# Fitting a nanobody to a DUF5675 protein

The surface we will look at is a stretch of β-strands, with hydrophobic side chains among charged ones and a few loops alongside. It belongs to a DUF5675 domain-containing protein from Bacteroidales, and our nanobody covered it mainly with CDR2 and CDR3.

Here is the target: MRLTLVRTYRQGGYTSGVLFAGEEMMAHTLEPPWRNLRMERKVKGQTAIPEGIYRVVLAPSTRFGRKMPRLLDVPGFKAILMHWGNTVADTQGCILVGRRDKNGTLRASRRTFEKLYQRLRQAEEAEDSVRLIVQ

And the starting nanobody: EVQLLESGGGLVQPGGSLRLSCAASGRTSSIFSMAWFRQAPGKERELVSEIYIGGITKYADSVKGRFTISRDNSKNTLYLQMNSLKPEDTAVYYCNAKGIYSDRIYKYWGQGTLVTVSS

Folding the sequences together gives this model.
């Protein structure tokens, strides 16, 4: 299963994007501010993860009390998940999923997340490894 | 609208080299990946190599170690350096770009450039 996160806005206090499974639009996304980590240092809790290809697994999360989509081996970051949330205040590095409402906000984020989660569960049951291309 | 123009194709002997170029024009700011595809006579079009905005590259197994994809600093020109060419590499090579607009992926294709590898 191939996921692609296309970041469409990186200016200001947040990063917005669109998540695709193949060519199918799955969700709008929200992340912390983007930084060029080749030229500047990470600001803890206020930095989007670097561009790259990451494996995604469903792993237990103590914070959420359930299995959650986790990105593996993200340089300089720990415990990066995809989860629901409405504003940039709801993330310190994780990728929030939902439907874009206004500049820097999401709505219907729990419903959007559960649809994504079911697709990820189907891939896990089929032993179809999940990779996310972050751009 | 994005327009793609390939160049650099031609006739070359086995073991030779060619460098393909693809100039992109128009609304190029929406592009998030570019790629080379090829189509041999009677075969389906296949991916040769792909490059993403962050510099991540992918190659078909049949060309790994022989072909190199790259983009220039302006991100408006895509290259494919083809070394150690084989008759099996004979095909029309197409430049491809993927862009995003209104939450949809749009794909753009060049006209193609012919590469013939023959004695």

Every structure, and every verdict on stronger, weaker or unchanged binding, was computed rather than measured. Numbering runs sequentially along each chain, without an antibody scheme. Each design added mutations to the best nanobody so far, the incumbent.

## 1. I53S and D103G

Together, I53S and D103G were predicted to impair binding. In CDR3, Asp103 had hydrogen-bonded to target His28 and formed a salt bridge with target Arg100, and glycine could do neither. In CDR2, serine loosened the packing against target Gln135. Either loss could have mattered.

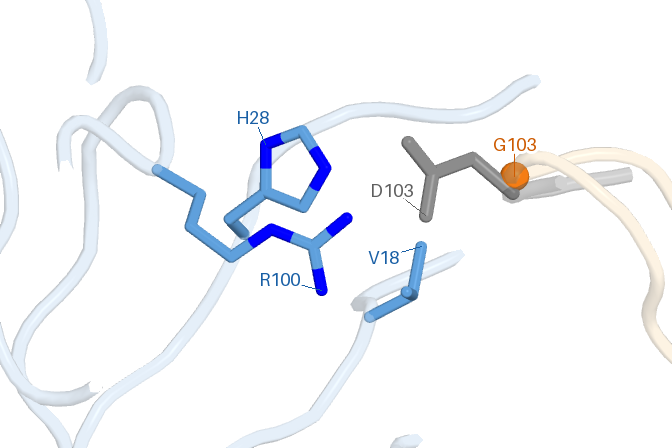
D103G is shown with the old side chain gray, the new residue orange, and target Val18, His28 and Arg100 blue. Only one of the repeated predictions is pictured each time, with dashes for its possible hydrogen bonds; the text follows the consensus of the predictions, so the two can differ.

## 2. K58G and I105H

Pairing K58G with I105H was predicted to impair binding too. Glycine removed a CDR2 positive charge near target Arg2 but made no lasting contact itself. In CDR3, histidine lay against target Phe20 and Glu23, as Ile105 had. Perhaps its polar ring suited Phe20 less, though the two effects were not separated.

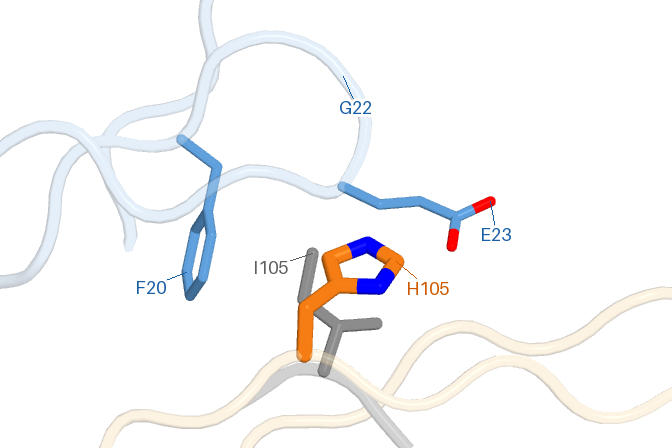
I105H appears beside target Phe20, Gly22 and Glu23.

## 3. I53S

Alone, I53S was predicted to leave binding about the same. Serine only grazed target Gln135, so the isoleucine's packing there seemed dispensable. That pointed to D103G as the likelier problem in design 1.

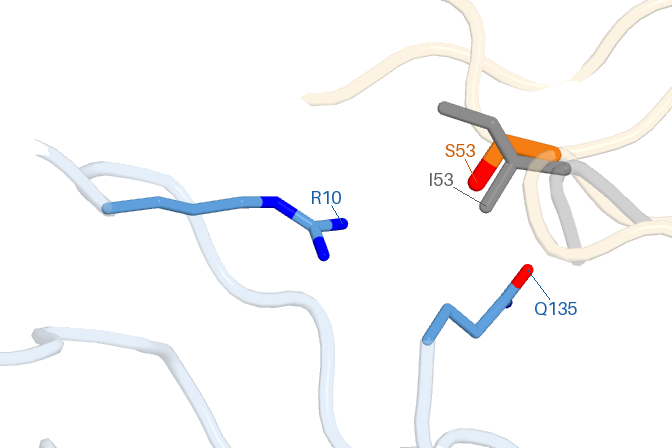
I53S is drawn with target Arg10 and Gln135.

## 4. I105A

The single mutation I105A was predicted to impair binding severely. Alanine still reached target Phe20 but no longer Glu23, which the binder's Lys107 now leaned against. Binder Ile100 also lost its contact with target Thr8. A methyl group was probably too small to cover this patch.

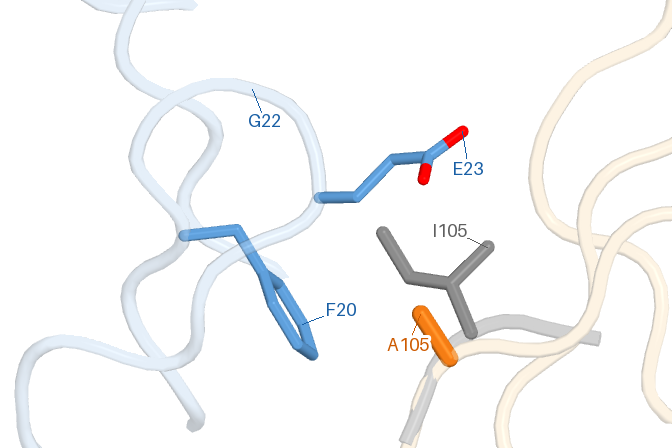
Target Phe20, Gly22 and Glu23 accompany I105A.

## 5. F32N and I100P

Next came F32N with I100P, predicted to impair binding greatly. Phe32 in CDR1 had rested on target Val6 and Gln135, while Ile100 in CDR3 had covered target Val6, Thr8, Val18 and Phe20. The variant could not be placed reliably, so lost hydrophobic packing was only a plausible explanation.

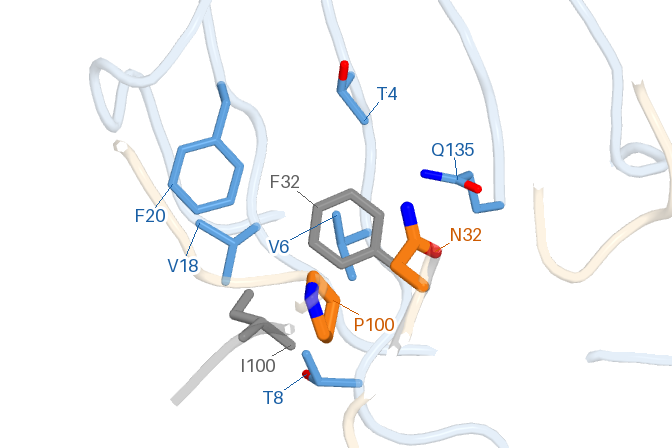
I100P and F32N are overlaid on the earlier pose, near target Val6, Val18, Phe20 and Gln135.

## 6. I53V and I100P

Combining I53V with I100P was also predicted to impair binding greatly, and again no dependable pose emerged. Since binder position 53 had tolerated serine, suspicion fell on proline, which restricts the backbone and may have bent CDR3 away from the hydrophobic strands.

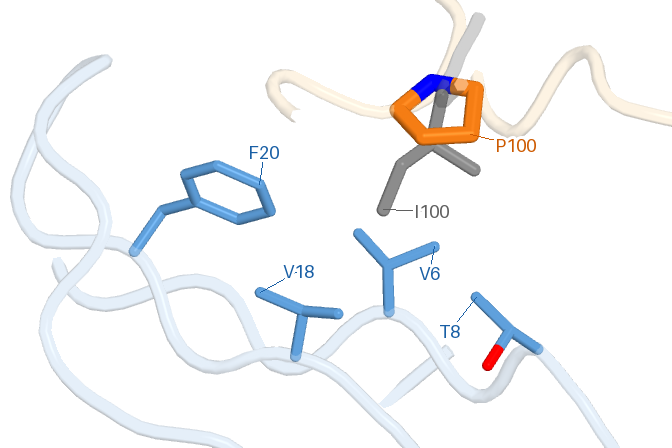
I100P is laid onto the earlier pose with target Val6, Thr8, Val18 and Phe20.

## 7. F32L and D103I

For F32L with D103I, the prediction was sharply impaired binding. Leucine removed the aromatic ring beside target Val6, and isoleucine could not reproduce aspartate's polar bonds to target His28 and Arg100. With two mutations and no trustworthy pose, the blame stayed unassigned.

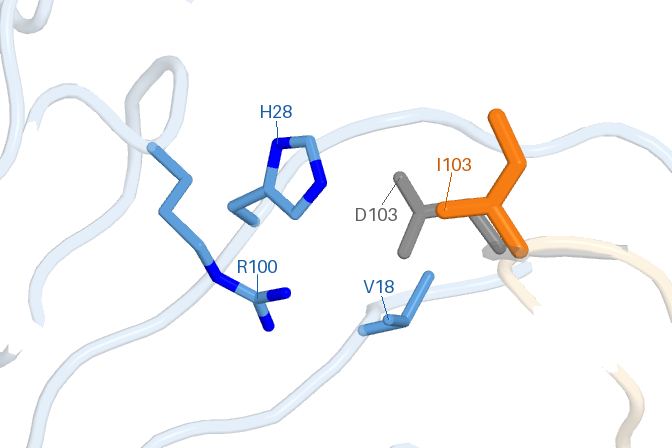
D103I is shown with target Val18, His28 and Arg100.

## 8. K58I and K98R

K58I and K98R together were predicted to improve binding. Both lysines had placed positive charge near target Arg2. Arg98 in CDR3 kept that charge, whereas Ile58 shed it and brushed target Arg2, Ile53 and Ile133. Binder Lys107 also gained packing on target Glu23. Less repulsion and a little hydrophobic contact may have helped, but neither mutation was tested alone. Both went forward in the new incumbent.

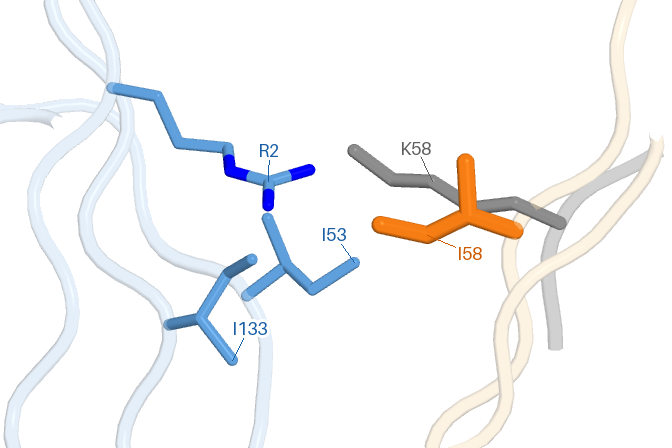
K58I appears with target Arg2, Ile53 and Ile133.

## 9. G54Y and I105A

Adding G54Y and I105A was predicted to impair binding. Tyr54 in CDR2 only skimmed target Arg10 and Gln135, while Ala105 touched target Phe20 and Met25. Some packing appeared elsewhere, but binder Lys107 lost its salt bridge to target Glu23, and binder Tyr52 its hydrogen bond to target Arg2. The rearrangement apparently did not make up for the missing isoleucine.

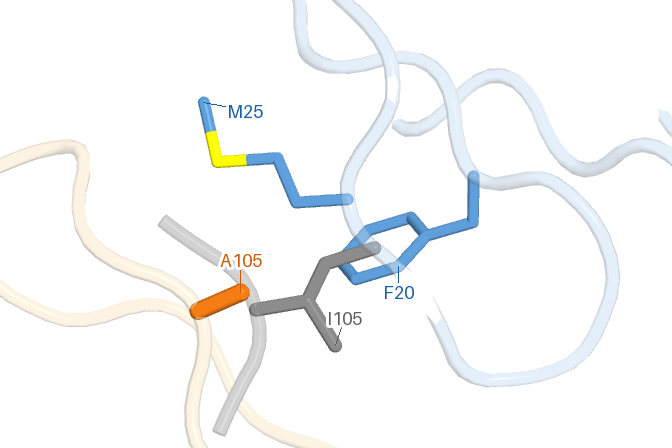
I105A is shown near target Phe20 and Met25, with the old binder laid onto the new pose.

## 10. G54Y

By itself, G54Y was predicted to preserve binding. Where glycine had scarcely reached target Gln135, tyrosine packed against it and against target Glu51 and Arg10, hydrogen-bonding to the arginine. Binder Tyr52 lost its hydrogen bond to target Arg2. The extra contacts brought no clear benefit, and the incumbent stayed.

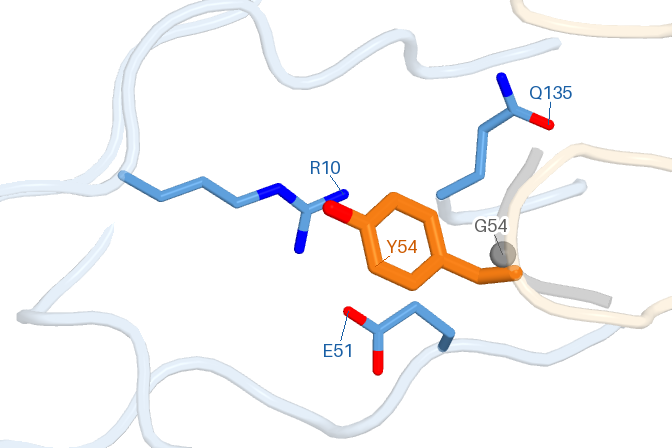
G54Y is drawn beside target Arg10, Glu51 and Gln135.

## 11. K107R

With K107R in CDR3, predicted binding hardly moved. Arginine kept lysine's packing and salt bridge with target Glu23, suggesting that either positive side chain could serve. Target Arg2 lost both its hydrogen bond with binder Tyr52 and its closeness to binder Arg98. The mutation was not kept.

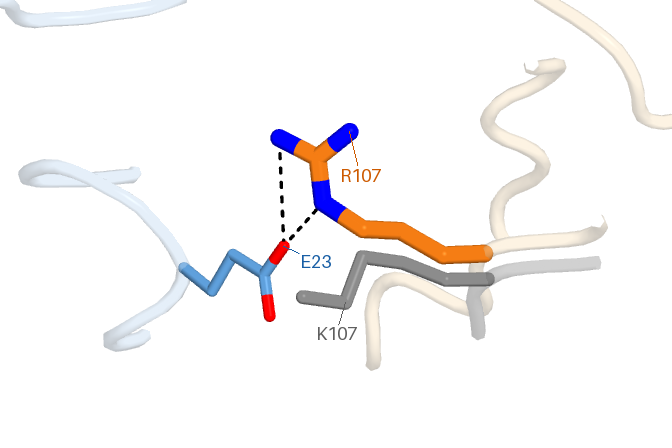
K107R is shown with target Glu23.

## 12. G54Y and K107R

Put together, G54Y and K107R were predicted to impair binding, although each had been neutral. Tyr54 still engaged target Arg10 and Glu51, and Arg107 still paired with target Glu23. Tyr54 no longer packed on target Gln135, nor binder Asp103 on target His28, but these small differences did not clearly explain the result.

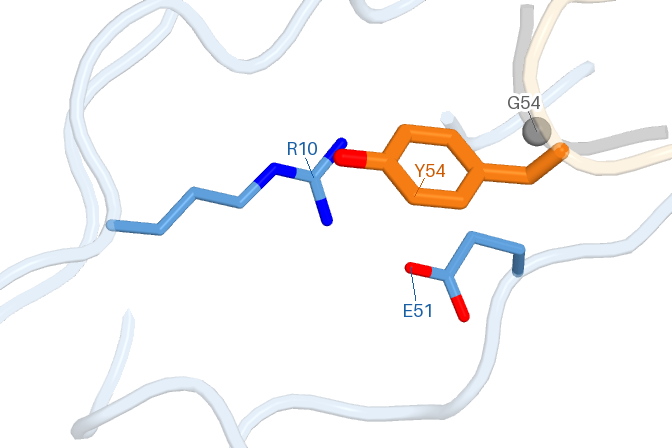
G54Y appears next to target Arg10 and Glu51.

## 13. G54R

The mutation G54R was predicted to improve binding. Unlike glycine, arginine stretched across target Arg10, Trp34, Glu51 and Gln135, forming a salt bridge with Glu51. That bridge and the tryptophan contact, neither seen with tyrosine, may have outweighed the like charge of Arg10 and the loss of binder Tyr52's hydrogen bond. This design became the incumbent.

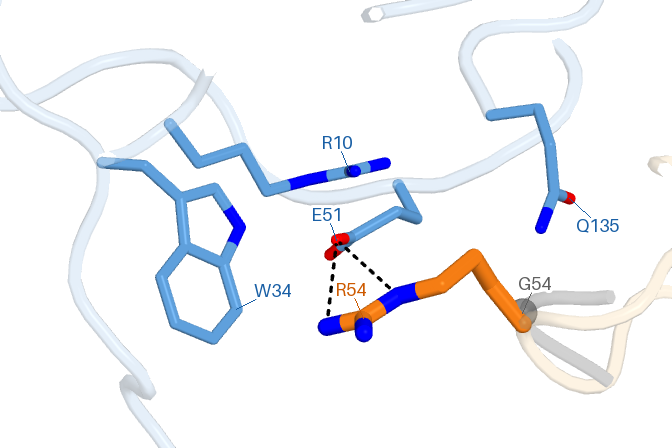
G54R is drawn among target Arg10, Trp34, Glu51 and Gln135.

## 14. I105A

On this incumbent, I105A was predicted to impair binding. Alanine kept contact with target Phe20 and added Met25, and other contacts formed elsewhere. However, binder Asp103 and Lys107 stopped packing on target His28 and Glu23, respectively. Isoleucine's bulk may have helped seat the surrounding loop.

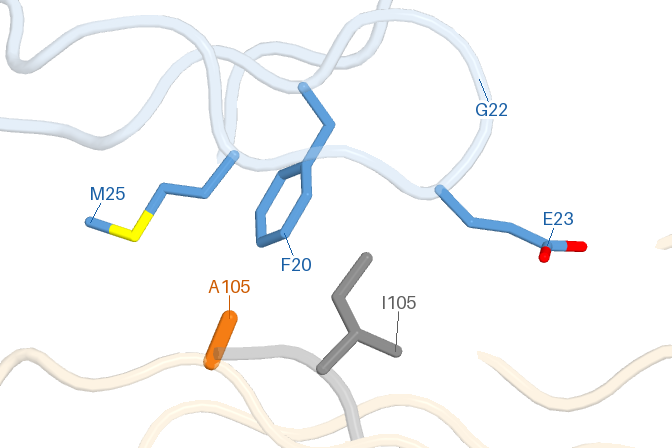
I105A appears with target Phe20, Gly22, Glu23 and Met25.

## 15. I100L

Binding was predicted to hold steady with I100L. Leucine covered target Val6, Val18 and Phe20 just as isoleucine had, so hydrophobic bulk seemed to matter more than branching. The incumbent remained.

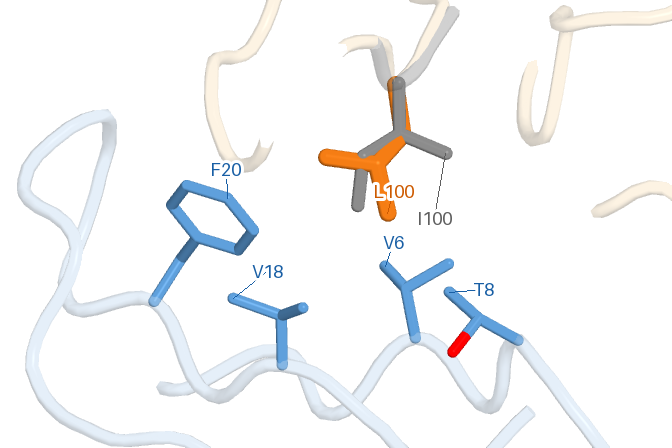
I100L is shown with target Val6, Thr8, Val18 and Phe20.

## 16. I53L and D103L

The pair I53L and D103L was predicted to impair binding heavily. Binder position 53 stayed at the fringe of target Gln135. Leu103 packed against target Val18 and His28 but gave up the hydrogen bond and salt bridge, the likeliest source of the damage.

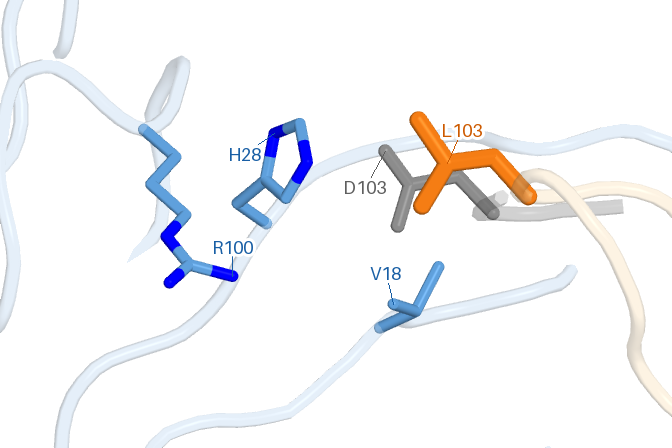
D103L is drawn with target Val18, His28 and Arg100.

## What this target wants

The best design overall was design 13, which carried G54R, K58I and K98R. Its interface was modelled with confidence, and it was predicted to bind better than the start.

Its sequence: EVQLLESGGGLVQPGGSLRLSCAASGRTSSIFSMAWFRQAPGKERELVSEIYIRGITIYADSVKGRFTISRDNSKNTLYLQMNSLKPEDTAVYYCNARGIYSDRIYKYWGQGTLVTVSS

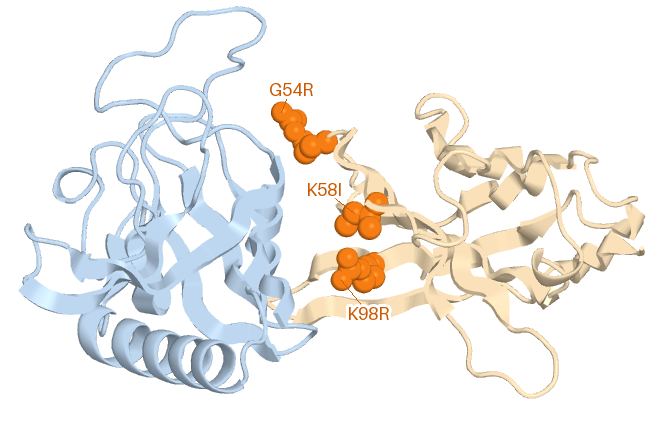
The whole complex is shown with the target pale blue, the binder pale orange, and side chains that differ from the start as orange spheres.

So what should you take away? In CDR3, the predictions favored substantial aliphatic side chains over target Val6, Val18 and Phe20: isoleucine or leucine at binder position 100, and isoleucine at 105. Beside them, they favored keeping Asp103 for target His28 and Arg100, while either lysine or arginine at 107 paired with target Glu23.

In CDR2, they favored arginine at 54, reaching target Glu51 and Trp34, and uncharged isoleucine at 58, tested only alongside Arg98. Binder position 53 tolerated serine. The interface also retained binder Phe32 on target Val6, Glu50 on target Arg2, Tyr52 on target Ile133 and Gln135, and Ile56 on target Gly52 and Ile53, though none was probed alone.

The predictions argued against shrinking Ile105 and against combining Tyr54 with Arg107. On the evidence of paired mutations, they also disfavored proline at 100 and trading Asp103's polar bonds for glycine or a hydrophobic side chain.